# Substitutions in a nanobody designed against a Stappiaceae aryl-sulfate sulfotransferase

The target was an aryl-sulfate sulfotransferase from Stappiaceae, or possibly one domain of it.

Target sequence: MSLKKRSLTLHGHRTSLALEPEFWAALEEIAVSRAMSLAAFIASIDDGRDPESALSSAVRVTVLEHYRSRAKSDDG

Starting nanobody, numbered sequentially along the chain: QLQLVESGGGLVQAGGSLRLSCTASGSTYAMGWFRQGPGKEREFVAVIYWDGGRTYYVDSVKGRFTISRDNAKNTLYLQMNSLKSEDTAVYYCAASTDIDLSSFYWGKGTRVTVSS

Co-folded model of the target and the binder:
């Protein structure tokens, strides 16, 4: 399975991001559930990431934590 | 400018079924339903995408609600089965016309009341 490269405008700047299709789909689900554009959602991840980490890594971790958090809240 | 018109809301007994419809004035990438119950914030219910009919639901409706679309009619459906009083809300159709989700368009909403 190959990475899919997409271009986005983040804070007024064009940025390329390559992710597996499954991660693009997960980002769409989270963004839709929050009524946000993909650019706005990814920019929020970019704003909060460790400067030493790649944006793609921060995005994948954010997706992972989102679904882990849903599983924990279902227990409560 | 995309326009969305909902229909199908009404009063139904708990355990009953209801089918909502939403007609869009043009093509969409994603269409879905949100709802707002009395005294609550709007919450996501379900979404369907044009690319193969992929769907995603909030956990509280999985197994009871089915989202579908008829692309020839630009129409979105929500089949609601096994309705509970907690499903009482105004249901809003929502759509985005592009893969980047750059804009969301909203209908005026249709009211669903589930009586016990």
């Amino acid at each position: 399975m190959s990475l899919k490269k997409r271009s986005l405008t983040l804070h007024g700047h064009r940025t390329s991001l390559a992710l597996e299709p499954e991660f693009w789909a997960a980002l769409e689900e989270i963004a839709v559930s929050r009524a946000m554009s993909l650019a706005a959602f990814i920019a929020s991840i970019d704003d909060g990431r460790d400067p030493e980490s790649a944006l793609s890594s921060a995005v994948r971790v954010t997706v992972l934590e989102h679904y882990r958090s849903r599983a924990k809240s279902d227990d409560g | 400018q995309l326009q969305l018109v909902e229909s199908g809301g009404g009063l139904v007994q708990a355990g009953g079924s209801l089918r909502l419809s939403c007609t869009a004035s043009g093509s969409t990438y994603a269409m879905g339903w949100f709802r707002q119950g009395p005294g609550k914030e709007r919450e996501f219910v379900a979404v369907i995408y044009w690319d193969g009919g992929r769907t995603y639901y909030v956990d509280s409706v999985k197994g009871r609600f089915t989202i579908s679309r008829d692309n020839a009619k630009n129409t979105l459906y929500l089949q609601m089965n096994s309705l509970k009083s907690e499903d009482t809300a105004v249901y809003y159709c929502a759509a985005s016309t592009d893969i980047d989700l750059s804009s969301f368009y909203w209908g005026k909403g249709t009211r669903v009341t589930v009586s016990s």

All structures and binding effects reported here were computed, not measured.

## I99F/L101G

Our calculations indicated that I99F/L101G strongly disfavored complex formation. In the starting nanobody, the first parent sequence, Ile99 lay against target Arg6 and hydrogen-bonded to it through the backbone, while Leu101 contacted target Val32 and Leu38. The mutant could not be placed reliably on the target. Glycine probably left that hydrophobic patch uncovered, although its effect could not be separated from that of Phe99.

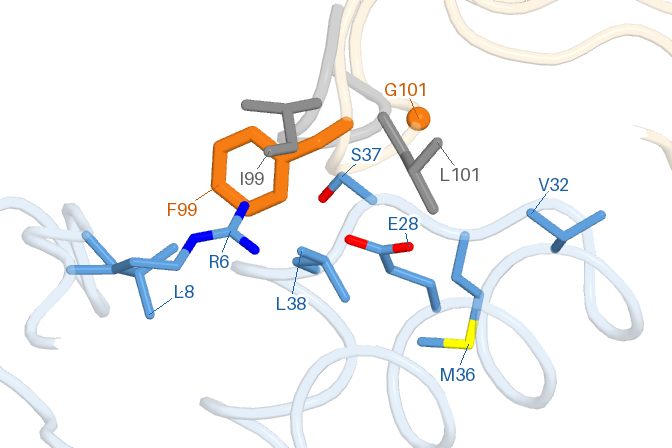
I99F/L101G overlaid on the parent pose near target Arg6, Val32 and Leu38, with old side chains gray, new ones orange and target residues blue. Here and below, any dashes link polar atoms that lie close in one sampled model; the text follows the consensus of the predictions, so the two can differ.

## I99F/S102E

Adding I99F/S102E was predicted to make binding much weaker. Binder Ser102 had only grazed target Ser37, and no dependable model of the mutant complex emerged. The recurrence of I99F raised the possibility that a rigid ring fitted poorly beside target Arg6, but the new charge at position 102 could also have been responsible.

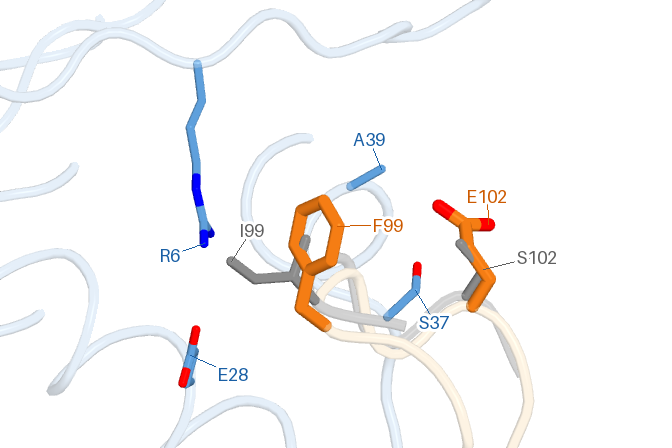
I99F/S102E with target Arg6, Glu28, Ser37 and Ala39.

## Y29R

Following Y29R, computed binding was sharply reduced. Binder Tyr29 had rested against Glu28, on a target helix, and formed a hydrogen bond with it. Arginine could in principle pair with that glutamate, yet the mutant had no well-defined binding mode. Complementary charge apparently did not replace the shape and hydrogen bonding of the phenol ring.

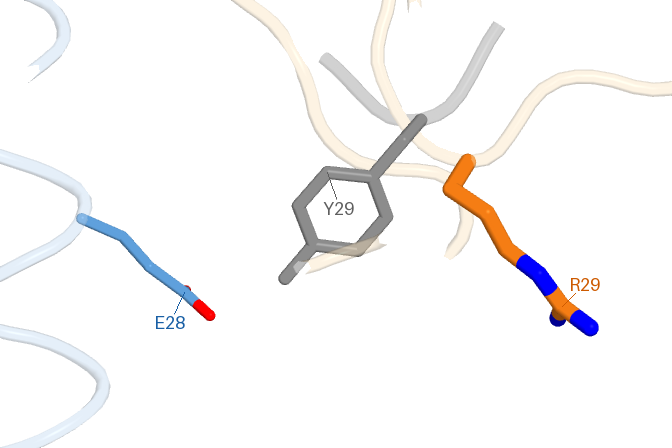
Y29R beside target Glu28.

## G52D

When G52D was made, predicted binding stayed about the same. Neither glycine nor aspartate at this binder position kept a steady contact with the target, which probably explained the tolerance. The substitution was not carried forward.

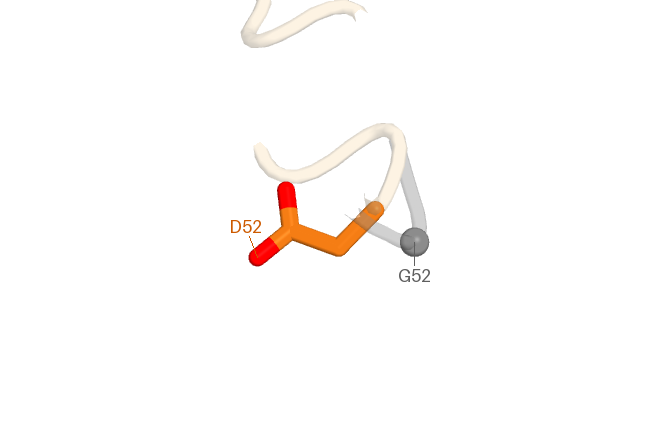
G52D, with no target residue near enough to be drawn.

## V47Y

The calculations indicated that V47Y disfavored complex formation. Binder Val47 had made a nonpolar contact with target Val32, and the mutant's placement was uncertain. A site suited to a small branched side chain may have lacked room for tyrosine.

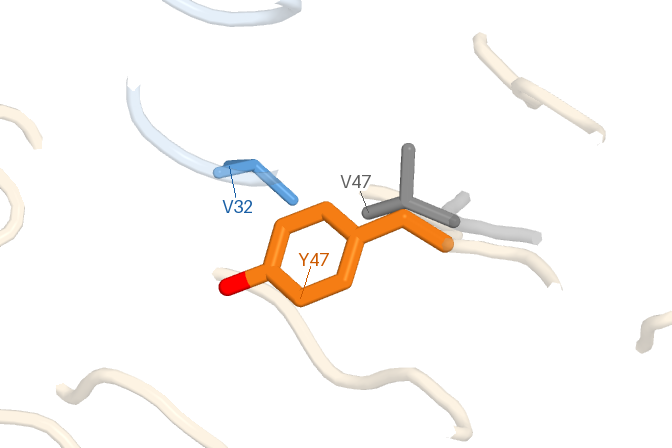
V47Y beside target Val32.

## Y56N/F104L

Introducing Y56N/F104L was expected to weaken binding greatly. Binder Tyr56 had lain against target Glu29 and Arg70, hydrogen-bonding to the latter, while binder Phe104 covered target Val32, Ala35 and Met36. The mutant yielded no trustworthy complex. Both substitutions replaced a ring with a smaller side chain, so lost packing at either site was a plausible cause.

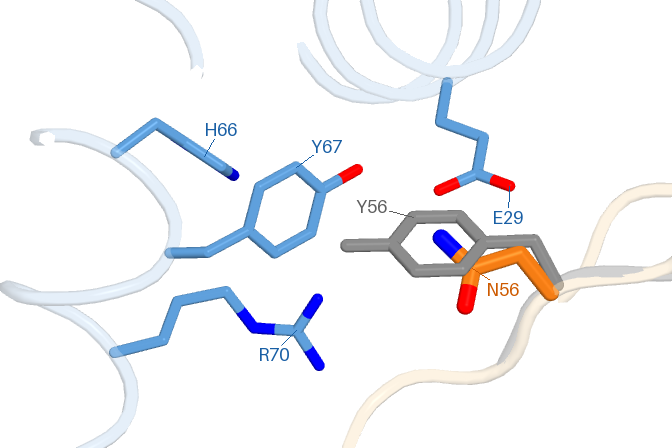
Y56N overlaid on the parent pose, with target Glu29, His66, Tyr67 and Arg70.

## Y49L/F104L

After Y49L/F104L, modelled binding was greatly reduced. Binder Tyr49 had contacted target Glu28 and Val32, sharing the valine with binder Phe104. The leucines preserved hydrophobicity but perhaps not the broad, flat surface this region required, and their contacts could not be established. F104L was never tested alone, so its share of the loss remained unknown.

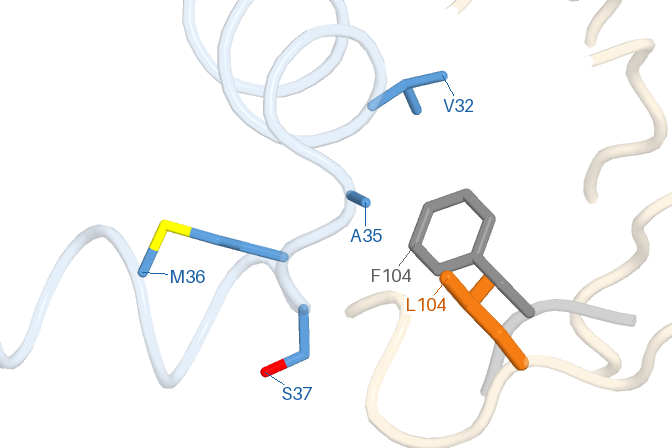
F104L with target Val32, Ala35, Met36 and Ser37.

## W50G/G52L

With W50G/G52L in the binder, predicted binding held roughly level. Neither position engaged the target steadily before or after. Elsewhere, binder Ala30 gained contact with target Val32, binder Tyr49 traded that valine for packing and a hydrogen bond with target Glu29, and binder Leu101 lost target Leu38. These shifts appeared to be minor or to cancel, and the parent sequence was retained.

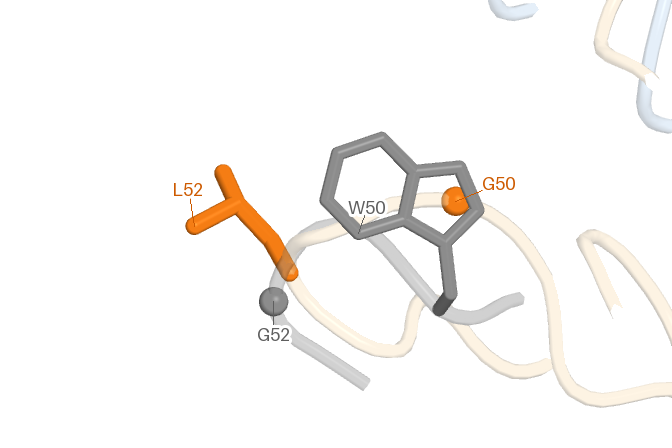
W50G/G52L with the parent overlaid on the mutant pose and no target residue near enough to be drawn.

## R54K

Our calculations indicated that R54K strongly disfavored association. Binder Arg54 had formed a salt bridge with target Glu28, and had both touched target Ala25 and hydrogen-bonded to its backbone. Lysine kept the charge, but the mutant could not be positioned with confidence. The longer reach and hydrogen-bonding geometry of arginine therefore seemed to matter.

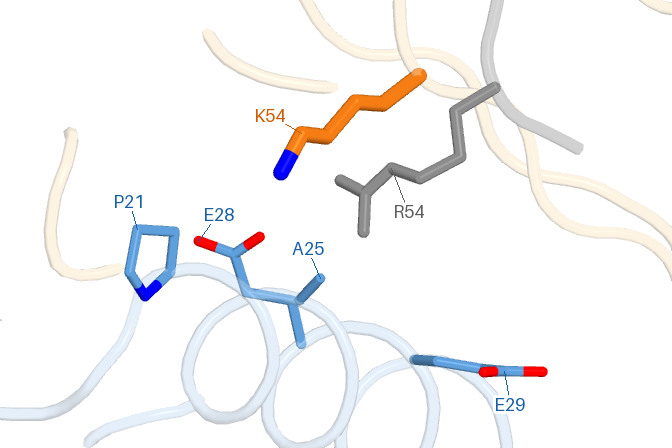
R54K with target Pro21, Ala25, Glu28 and Glu29.

## Y49H/R54Y

Adding Y49H/R54Y was predicted to make binding far weaker. Tyrosine at binder position 54 could not supply the salt bridge to target Glu28, and histidine at 49 offered target Val32 a smaller, more polar ring. No reliable complex was obtained. The sensitivity to R54K made position 54 a likely contributor, without excluding His49.

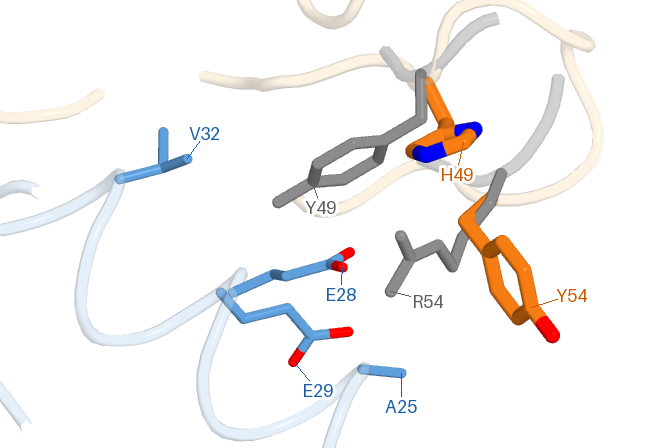
Y49H/R54Y overlaid on the parent pose, with target Ala25, Glu28, Glu29 and Val32.

## F104P

Following F104P, computed binding fell steeply. Binder Phe104 had spanned target Val32 in the helix and Ala35 and Met36 in the adjoining loop, whereas the mutant's binding mode was unresolved. Proline probably covered little of that nonpolar surface and may also have distorted the binder's backbone.

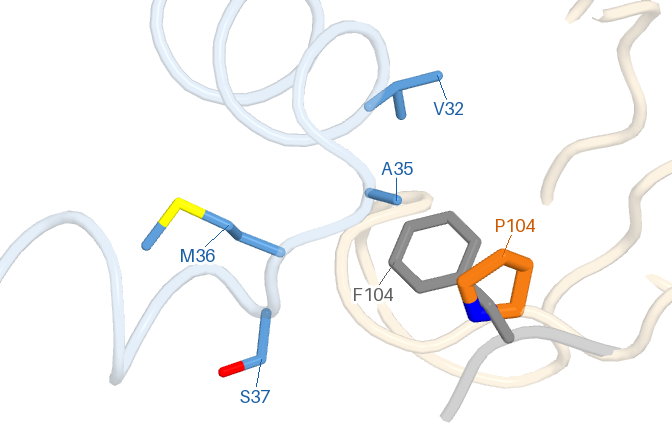
F104P overlaid on the parent pose, with target Val32, Ala35, Met36 and Ser37.

## Y49D

When Y49D was made, predicted binding went down markedly. The binder lost the ring that had met target Glu28 and Val32, and no credible placement was found. A short carboxylate was presumably a poor partner for the valine and was repelled by target Glu28 and Glu29.

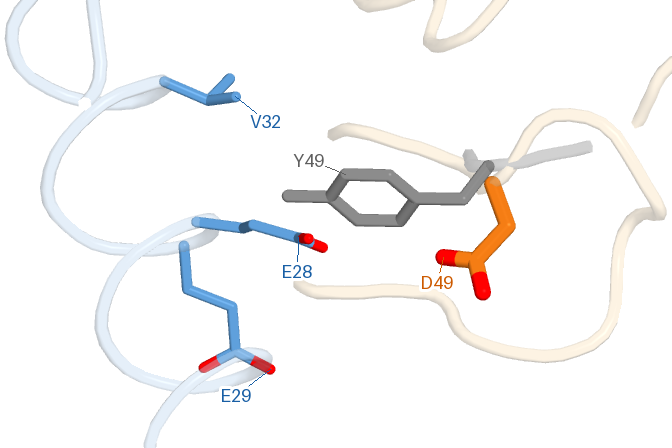
Y49D overlaid on the parent pose, with target Glu28, Glu29 and Val32.

## V47F

The calculations indicated that V47F strongly disfavored complex formation. As with V47Y, replacing the compact binder valine opposite target Val32 left the complex ill-defined. Because phenylalanine has no hydroxyl, bulk was the likelier shared problem. The contacts did not explain why it fared worse than tyrosine.

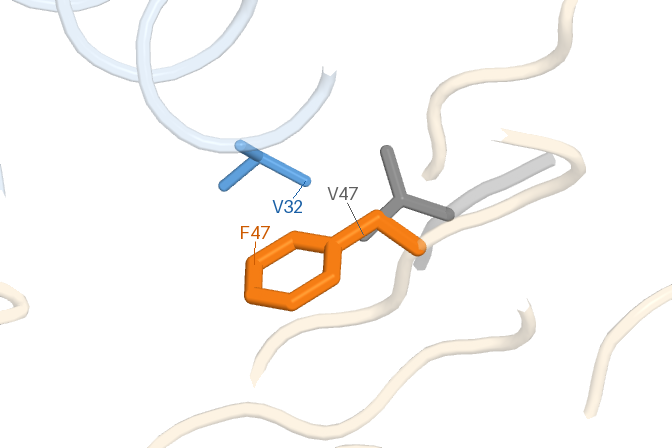
V47F beside target Val32.

## Y56F/I99E

Adding Y56F/I99E was predicted to make binding tighter. Binder Phe56 still lay against target Glu29 and Arg70, although the hydrogen bond to Arg70 was gone. Binder Glu99 kept the backbone hydrogen bond to target Arg6 without the isoleucine's packing. In addition, binder Leu101 exchanged target Leu38 for Ala31, and binder Tyr49 lost target Val32.

The hydroxyl at position 56 thus appeared dispensable. Glutamate may have been attracted to the positive charge of target Arg6, but no salt bridge was seen, and neither substitution could be credited alone. This mutant became the parent sequence.

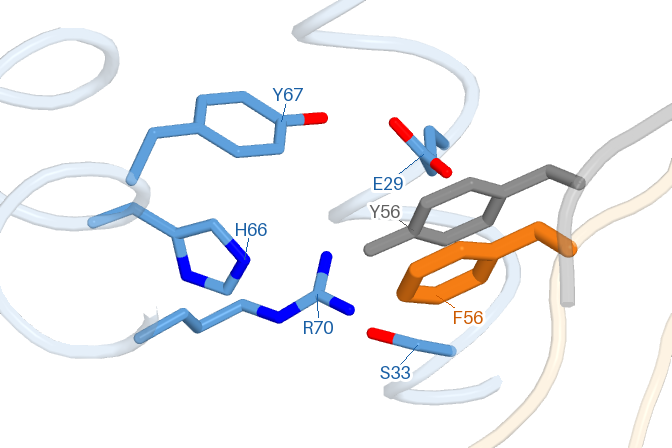
Y56F with target Glu29, Ser33, His66, Tyr67 and Arg70.

## L101W

Following L101W, modelled binding was reduced relative to the new parent sequence. Binder Leu101 had contacted target Ala31, Val32 and Ser37. Tryptophan kept only Val32 of these, and added packing and a hydrogen bond with target Glu28. Binder Phe44 also gained target Val32, while binder Phe34 lost target Ser33. The large indole may have shifted the fit at a cost that its hydrogen bond did not repay.

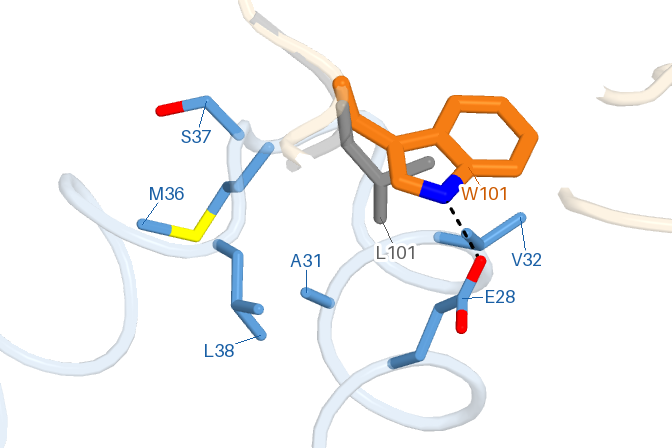
L101W with target Glu28, Ala31, Val32, Ser37 and Leu38.

## Y49F

When Y49F was made, predicted binding went up. In the parent sequence, Tyr49 touched only target Glu28, whereas Phe49 lay across Glu28, Glu29 and Val32. Binder Arg54 gained packing against target Ala25, binder Tyr57 gained a backbone hydrogen bond to target Arg70, and binder Leu101 returned from target Ala31 to Leu38.

Removing the hydroxyl probably let the ring settle against the valine and the aliphatic parts of the glutamates. A preference for a nonpolar aromatic side chain was also consistent with the earlier mutants containing Leu49, His49 or Asp49. Y49F joined Y56F/I99E in the parent sequence.

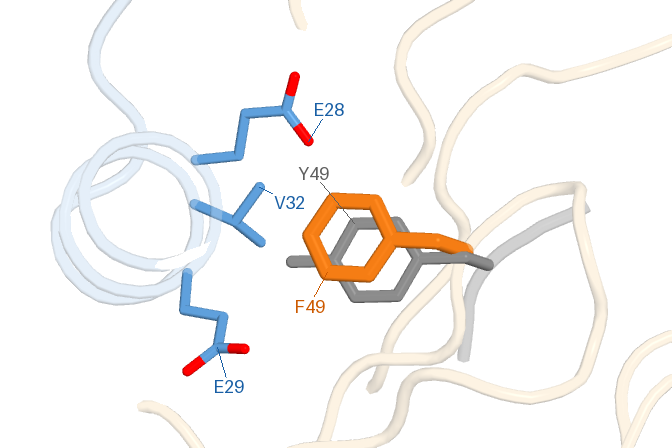
Y49F with target Glu28, Glu29 and Val32.

## L101R/F104P

Our calculations indicated that L101R/F104P strongly disfavored the complex. Binder Leu101 and Phe104 had together covered target Val32 and the stretch from Ala35 to Leu38, and the mutant could not be placed reliably. F104P alone had already caused a large predicted loss, so little could be inferred about arginine at 101.

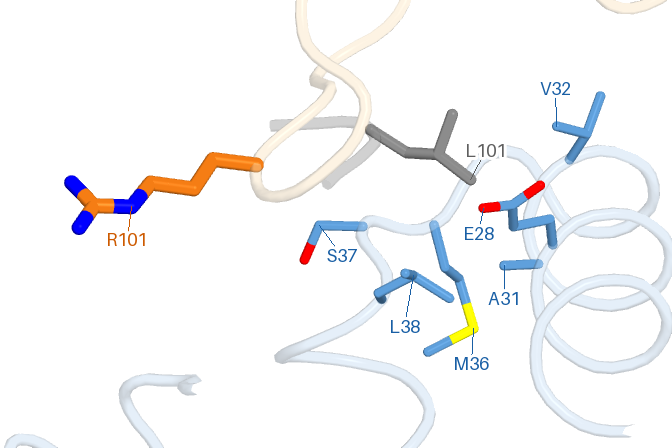
L101R overlaid on the parent pose, with target Glu28, Val32, Ser37 and Leu38.

## D100Y

Introducing D100Y was expected to make little difference to binding. Binder Asp100 had formed a salt bridge with target Arg6, while Tyr100 instead rested on target Leu8. Both made the same backbone-to-backbone hydrogen bond with target Leu38. Binder Leu101 lost its contact with that leucine, and binder Glu99 was no longer close to the like-charged target Glu28. New packing and reduced repulsion may have offset the losses. The parent sequence kept Asp100.

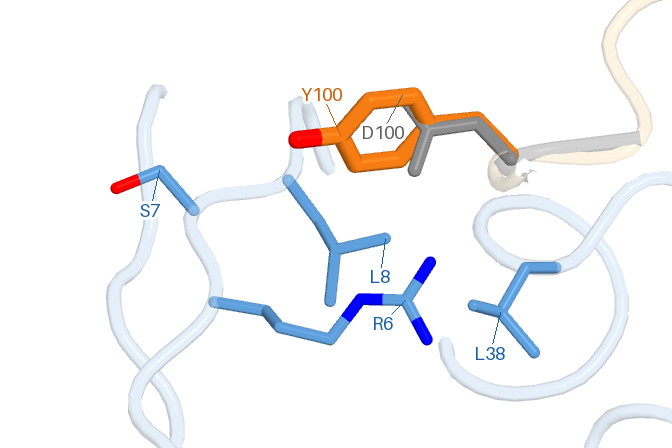
D100Y with target Arg6, Ser7, Leu8 and Leu38.

## F56Y/L101P

After F56Y/L101P, computed binding was greatly reduced. Binder Phe56 had contacted target Glu29 and Arg70, and binder Leu101 had contacted target Val32, Ser37 and Leu38, but the mutant's contacts could not be assigned. Tyr56 had been compatible with a defined complex in the starting nanobody, making proline the likelier, though unproven, cause. It removed the leucine side chain and may have strained the neighboring backbone hydrogen bonds.

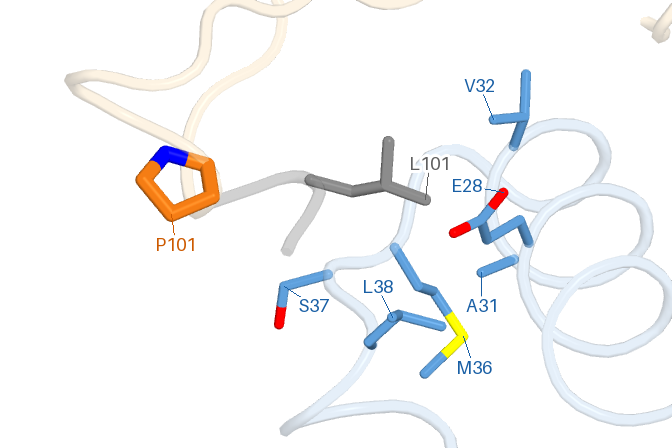
L101P overlaid on the parent pose, with target Ala31, Val32, Ser37 and Leu38.

## Y49F/Y56F/I99E and the target's preferences

The best design carried Y49F/Y56F/I99E. It was predicted to bind far better than the starting nanobody, and its interface was modelled with confidence.

Final sequence: QLQLVESGGGLVQAGGSLRLSCTASGSTYAMGWFRQGPGKEREFVAVIFWDGGRTFYVDSVKGRFTISRDNAKNTLYLQMNSLKSEDTAVYYCAASTDEDLSSFYWGKGTRVTVSS

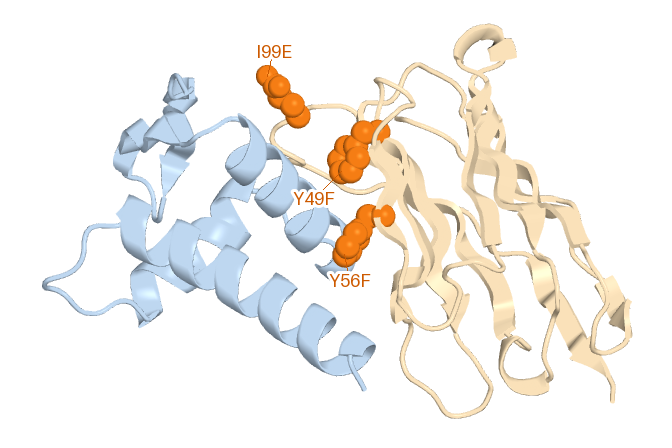
The whole final complex, with the target pale blue, the binder pale orange and the Y49F/Y56F/I99E side chains as orange spheres.

The predictions favored a close-fitting hydrophobic surface around target Val32, built from a compact valine at binder position 47, phenylalanines at 49 and 104, and leucine at 101. They also favored phenylalanine at 56, against target Glu29 and Arg70, together with glutamate at 99, although these were introduced only as a pair.

Around that core, the preferred binder met target Glu28 with Tyr29 and Arg54, and used the backbone at positions 99 and 100 to hydrogen-bond to target Arg6 and Leu38. Binder Asp59 formed a salt bridge with target Arg70, and binder Phe34, Phe44 and Trp106 covered target Ser33 and Ala35, but these positions were not varied. Binder positions 50, 52 and 100 tolerated the substitutions tested without predicted gain.

The predictions argued against aromatic bulk at binder position 47, an acid at 49, tryptophan at 101, and proline at 104 and probably 101. They also disfavored arginine at 29 and lysine at 54, which suggested that the acidic face of the target helix required suitable shape and hydrogen-bonding geometry, and that positive charge alone was not enough.